# A minibinder against a peptidyl-prolyl cis-trans isomerase

We begin with a helical minibinder of 92 residues, modelled with its third and fourth helices against a peptidyl-prolyl cis-trans isomerase.

The target: MALEITEHHTPTDGAEAKNGDTVSVHYTGTLTDGTVFDSSAGRQPISFTLGAGQVIKGWDQGLLGMRIGGKRTLTIGHELAYGEAGFPGAIPPRATLIFDVELVGIN

The starting design: DKLKELRKRLKKARNFFEKLKKSKDKDIAKMAEKLLELIDIVEKKEKEGKVKLELFEIIVDFIETIVEKFESGEPKYPHAYRLLENFVKKIQ

The two are predicted to dock like this:
């Protein structure tokens, strides 16, 4: 399974994130060996159009249905992330990525 | 000369993003502008002698990878922007 989603906090009020929404996300991304390769901690959240291929496929699929304040862990196989090639200097080839994410905005 | 080659590669990548700024997709166009701002910082600091050749090569390789992702239809640019920003902050 290329995408595993673990819900940590599931708000029941407010709009659900859907394809076409501009969403804002705080995150910490780790490799399977525990290395943090990027984090929004102490920075602005990342903003993008959900479902538009602006982020890795694991995020476009894994953030759907979240409400503001929601928290998930996304474990993303390389097919839904950076694939065989990875991202030299940052993401190894065929890397499985683990993201702790919090949805903080829907515009 | 390695430095001359790296500068040439970076200029080519800059030209790619200059064209991308004209994209009809406003999110892509805006991200191209933000990436160009980071490229401007890298070029300025390299010319001021504030970026070691080894680090400059890593940064250029990284920027070219962003170009390749866009060309292949895998525009992971919000994450790529954050990763490149991390490199740029280390040279400031």
């Amino acid at each position: 399974m290329a995408l595993e989603i673990t819900e940590h906090h599931t708000p029941t009020d407010g709009a659900e994130a859907k394809n076409g929404d501009t969403v804002s996300v705080h995150y910490t991304g780790t490799l399977t060996d525990g290395t943090v390769f990027d984090s929004s901690a102490g920075r602005q959240p990342i903003s993008f159009t959900l479902g538009a291929g602006q982020v890795i496929k694991g995020w476009d699929q894994g953030l759907l249905g979240m409400r503001i304040g929601g928290k998930r862990t996304l474990t993303i196989g390389h097919e839904l992330a950076y694939g065989e090639a990875g991202f030299p200097g940052a993401i190894p080839p065929r890397a499985t990525l683990i993201f702790d994410v919090e949805l903080v905005g829907i515009n | 000369d390695k430095l001359k080659e790296l500068r040439k590669r970076l200029k080519k990548a800059r030209n790619f993003f200059e064209k991308l700024k004209k994209s009809k997709d406003k999110d892509i166009a805006k991200m191209a502008e933000k990436l160009l701002e980071l490229i401007d910082i890298v070029e300025k600091k390299e010319k001021e002698g504030k970026v070691k050749l080894e680090l400059f090569e890593i940064i250029v390789d990284f920027i070219e990878t962003i170009v390749e992702k866009f060309e292949s239809g895998e525009p992971k640019y919000p994450h790529a922007y954050r990763l490149l920003e991390n490199f740029v902050k280390k040279i400031q």

Every structure and every effect on binding here is computed, not measured.

On binder helix 3, F62, T65 and I66 gather around F87 in a target loop. Binder K76 through H79, leading into helix 4, lie along target Q54, V55 and I56. Farther along that helix, L83 touches target D38 and A90, while binder R82 and N86 sit near target R43.

## Around the target's F87 loop

Our first variant is T65L, on binder helix 3, where the threonine rests against target F87 and P88. It comes out behind the starting design in the prediction. The binder cannot be placed reliably, so there are no new contacts to tell us why.

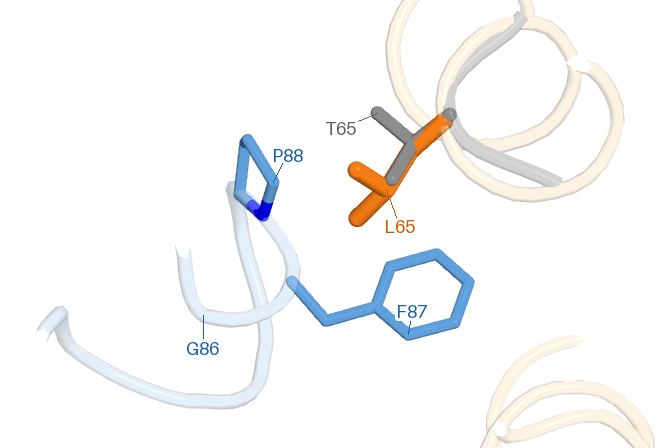
T65L, laid onto the earlier design's pose near target G86, F87 and P88, with the old side chain gray, the new one orange and target residues blue. In every panel, a dashed line is a polar contact in that particular model; the discussion ignores those that don't recur across predictions.

The binder has an F87 of its own, on helix 4, which only grazes target G89. Mutating it, F87Y, leaves predicted binding about the same. The tyrosine meets target G89 and hydrogen-bonds to its backbone, apparently to little benefit, and is not kept.

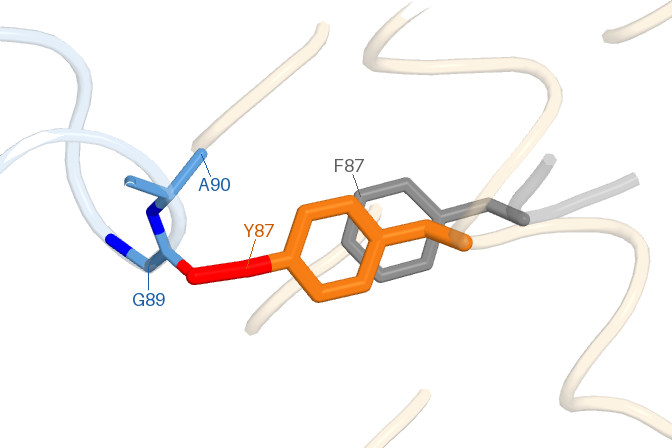
Binder F87Y beside target G89 and A90.

One turn earlier, L83Y replaces a leucine that touches target D38 and A90. This is predicted to weaken binding. No dependable pose emerges, so it is only a guess that the ring is too bulky.

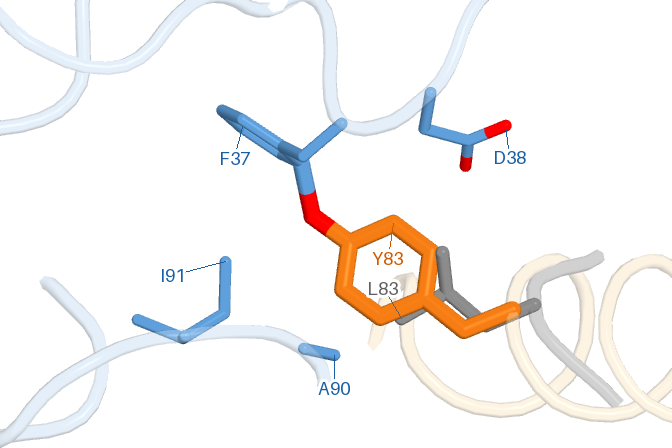
L83Y with target F37, D38, A90 and I91.

Back on helix 3, F62A removes a ring that leans on target F87. The variant comes out ahead in the prediction and becomes the best design so far. Alanine still reaches target F87, and binder H79 gains contact with target I56. Perhaps the smaller side chain lets the binder settle more comfortably.

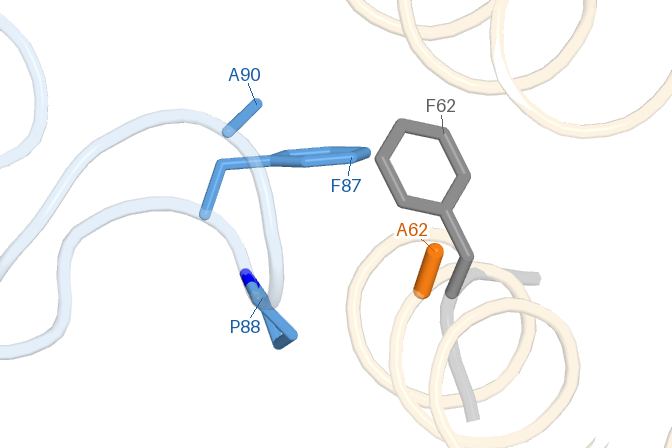
F62A with target F87, P88 and A90.

## Helix 4 and its neighbors on helix 3

With F62A in place, consider R82I. The binder's arginine hydrogen-bonds to the backbone of target Q44, but also lies near the like charge of target R43. The variant is predicted to bind far more weakly. Its placement is uncertain, though a branched hydrocarbon plausibly suits these polar surroundings poorly.

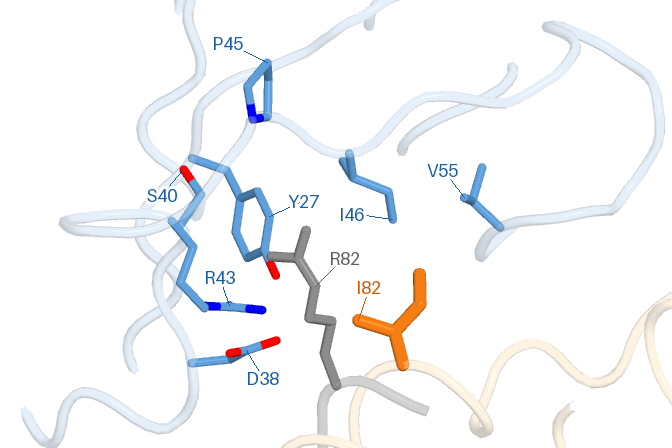
R82I among target Y27, D38, R43 and I46.

R82M trades the same arginine, with its backbone bond and charged neighbor, for a flexible, neutral chain. It falls behind the best design so far in the prediction. Methionine lies against target R43, and binder A80 meets target F87. Removing the repulsion seems not to repay the loss of polar bonding.

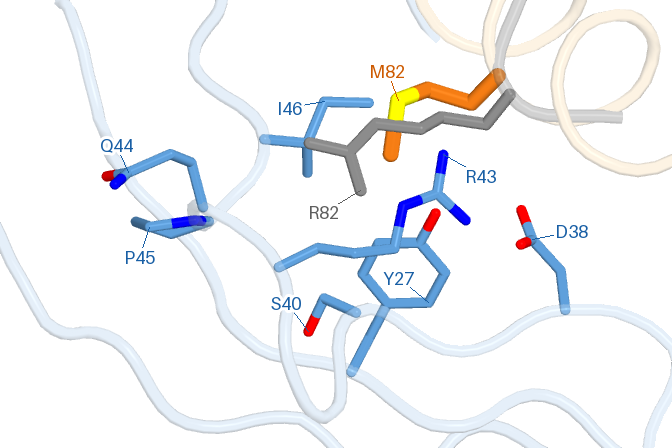
R82M among target D38, R43, Q44 and I46.

Next is F87L on the binder. In the design carrying F62A, this phenylalanine touches the target loop from F87 through A90. The mutation is predicted to strengthen binding greatly, and we carry it forward. Leucine keeps only the contact with target G89, while binder L83 now reaches target Y82. Since tyrosine made little difference earlier, shedding the ring may be what helps helix 4 seat itself.

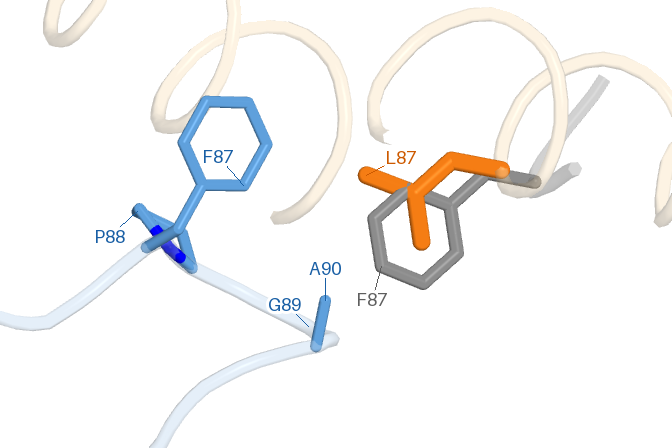
Binder F87L beside target F87, P88, G89 and A90.

Working now from F62A/F87L, A62W puts tryptophan where alanine touches target F87. It comes out far behind in the prediction. There is no trustworthy pose to inspect, but crowding would fit the earlier preference for alanine over phenylalanine.

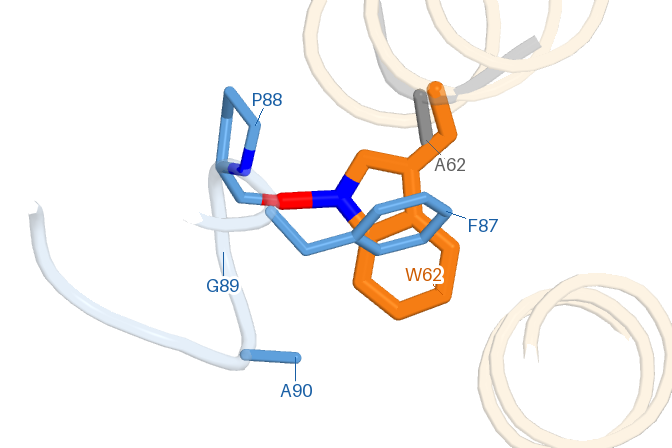
A62W beside the target loop from F87 to A90.

H79V alters the beginning of helix 4, where histidine nestles against target V55, I56 and W59 and hydrogen-bonds to the I56 backbone. Binding is predicted to weaken sharply. Valine merely brushes target I46, V55 and Y82, and binder L83 loses target Y82. Histidine probably both fills this hydrophobic recess and satisfies a backbone group, which a short, nonpolar side chain cannot do.

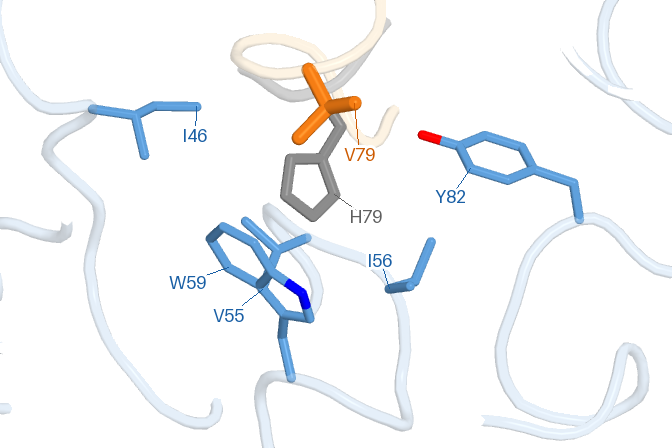
H79V with target V55, I56, W59 and Y82.

Two turns along, N86Y replaces an asparagine that hydrogen-bonds to target D38 and R43. This variant is predicted to bind much more weakly. Tyrosine lies against target F37 and A90 instead. Binder R82 gains contact with target D38, but binder L83 loses it, and binder P78 loses target Q54. The new packing appears a poor substitute for the amide's hydrogen bonds.

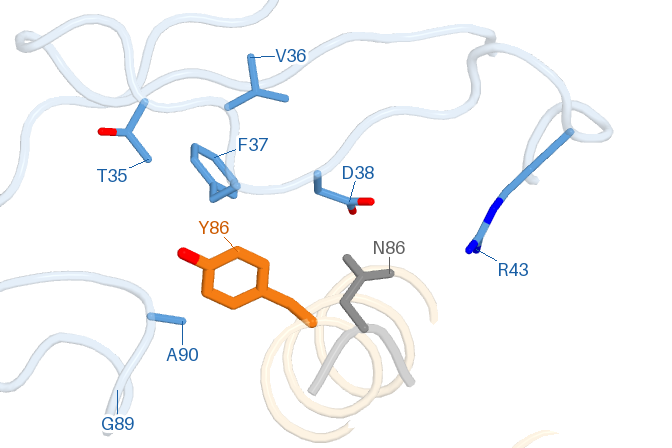
N86Y with target F37, D38, R43 and A90.

On helix 3, T65I keeps the branched shape of the threonine touching target F87 and P88, but drops its hydroxyl. The prediction puts it behind. Isoleucine retains only target P88, which binder I58 and A62 now touch too. As leucine also lost ground, the site may prefer something smaller or more polar.

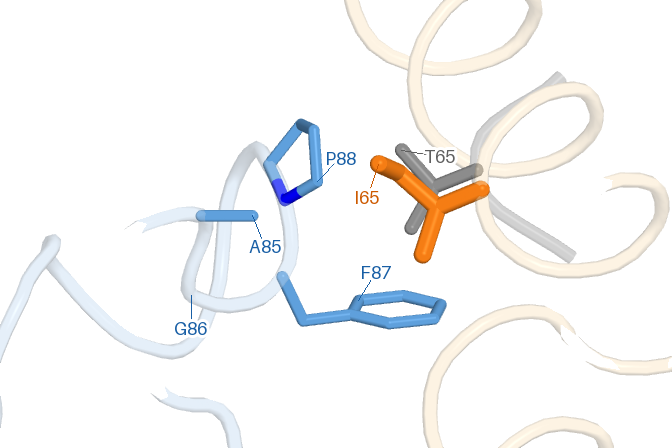
T65I beside target G86, F87 and P88.

N86I offers a compact hydrophobic group in place of the asparagine bonded to target D38 and R43. It is predicted to weaken binding greatly. Isoleucine touches D38 but makes neither bond. Binder R82 exchanges a hydrogen bond to target Y27 for a salt bridge to target D38, binder L83 loses D38, and binder K76 gains a backbone bond to target G53. As with tyrosine, losing the amide is the likely cost.

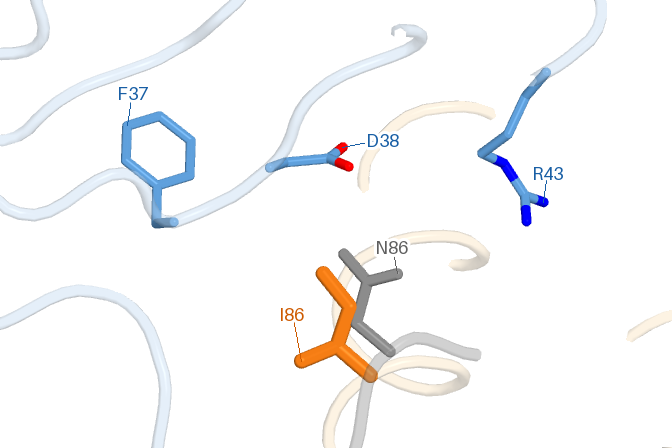
N86I with target F37, D38 and R43.

## The target's Q54 segment and the surrounding face

P78V changes a proline in the first turn of helix 4 that touches target I46 and Q54. The variant is predicted to bind more tightly, making F62A/P78V/F87L the best design so far. Valine contacts target F48, Q54 and V55, and its backbone hydrogen-bonds to that of Q54. Binder K76 also pairs with the backbone of target G53, and binder L83 shifts from target D38 to A90. Proline has no backbone NH, so supplying one probably helps the chains pair, though the new packing may contribute.

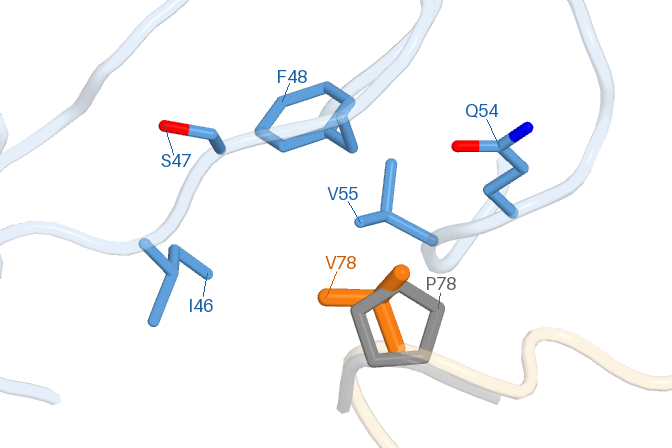
P78V with target I46, F48, Q54 and V55.

On that background, A62I enlarges the alanine next to target F87. It lands far behind in the prediction. Isoleucine reaches target F87 and G89, but binder D61 loses target P88 and binder L87 loses target G89. Despite new contacts from binder K76 and A80, bulk here again seems to disturb the fit against the loop.

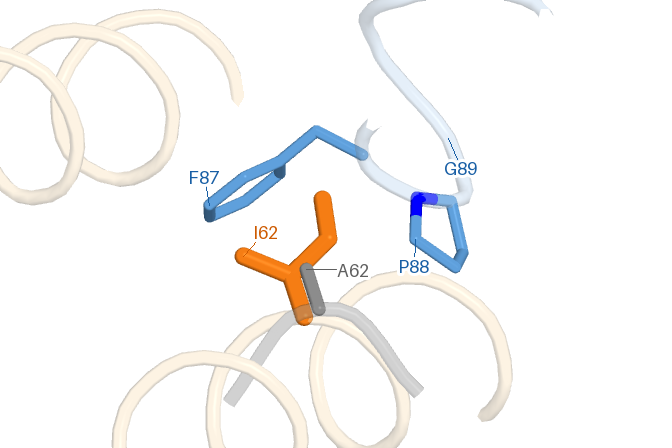
A62I beside target F87, P88 and G89.

Near the end of helix 4, K90I replaces a lysine that hardly reaches target G89. Predicted binding is essentially unchanged, and lysine stays. Isoleucine finds no lasting target contact, suggesting that this position is peripheral.

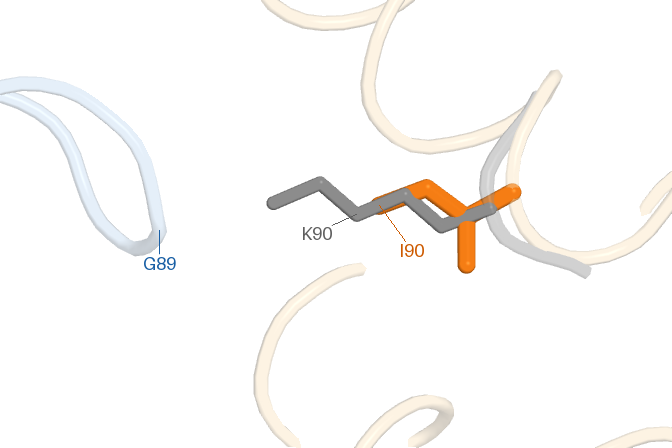
K90I near target G89.

R82E reverses a charge. By now the binder's arginine forms a salt bridge with target D38, hydrogen-bonds to target Y27 and the S39 backbone, and lies against target R43 and I46. The variant comes out about level in the prediction, so we retain arginine. Glutamate touches I46 and pairs with R43, but sits near the like charge of D38. Binder E85 and N86 lose their bonds to target R43, while binder L83 gains target F37. Either charge apparently finds a partner here, which isoleucine and methionine could not.

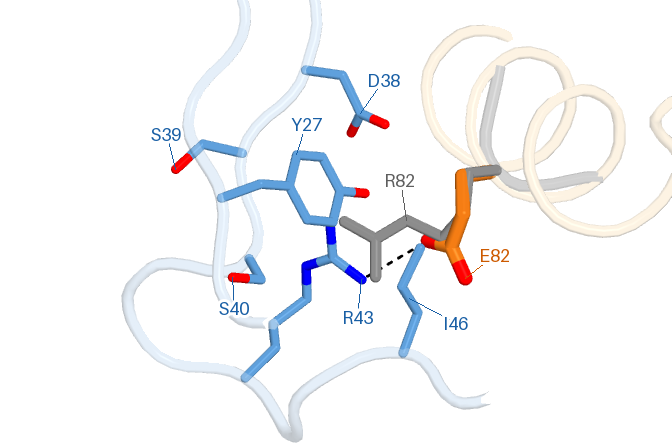
R82E among target Y27, D38, S39, R43 and I46.

Y77S shortens a binder tyrosine that touches target Q54 and hydrogen-bonds with it, including backbone to backbone. The prediction shows no real change, and the mutation is not adopted. Serine preserves the backbone bond, binder D27 bonds to target Q54, and binder K76 touches target Y82. The main chain probably matters more here than the ring.

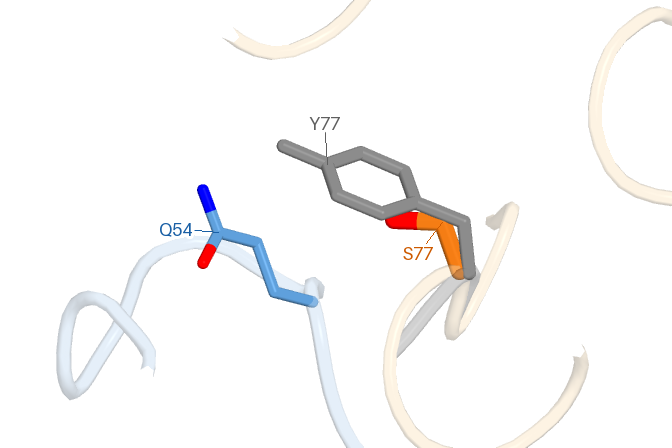
Y77S beside target Q54.

## The interface as a whole

The best design overall is F62A/P78V/F87L. It is predicted to bind far more tightly than the start, and its interface is modelled with confidence.

Its sequence: DKLKELRKRLKKARNFFEKLKKSKDKDIAKMAEKLLELIDIVEKKEKEGKVKLELFEIIVDAIETIVEKFESGEPKYVHAYRLLENLVKKIQ

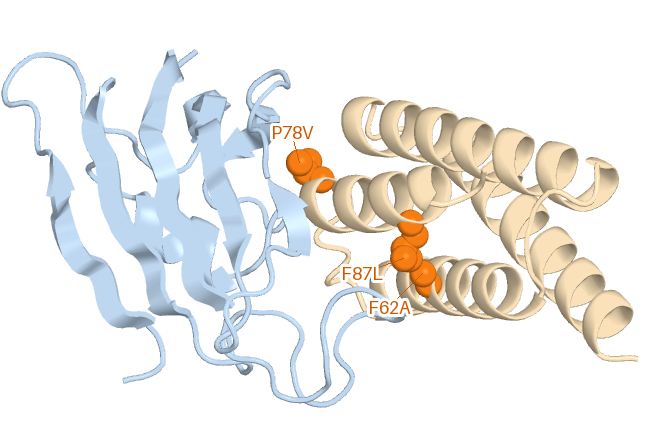
The final complex, with the target pale blue, the binder pale orange and the side chains changed by F62A/P78V/F87L as orange spheres.

So what does this target want? The predictions favor a binder whose backbone at positions 76 to 78 pairs with target G53 and Q54, with valine rather than proline at 78. They favor histidine at binder 79, against target V55, I56 and W59, and leucine over tyrosine at binder 83. Facing target D38 and R43, they favor a hydrogen-bonding asparagine at binder 86 and a charge of either sign at 82.

Along the target's F87 loop, modest size fares best: alanine at binder 62, threonine at 65 and leucine at 87. The side chains at binder 77 and 90 appear more forgiving. What the predictions warn against is bulk at 62, larger hydrophobic residues at 65, and giving up the polar bonds at 79, 82 or 86 for hydrophobic contact.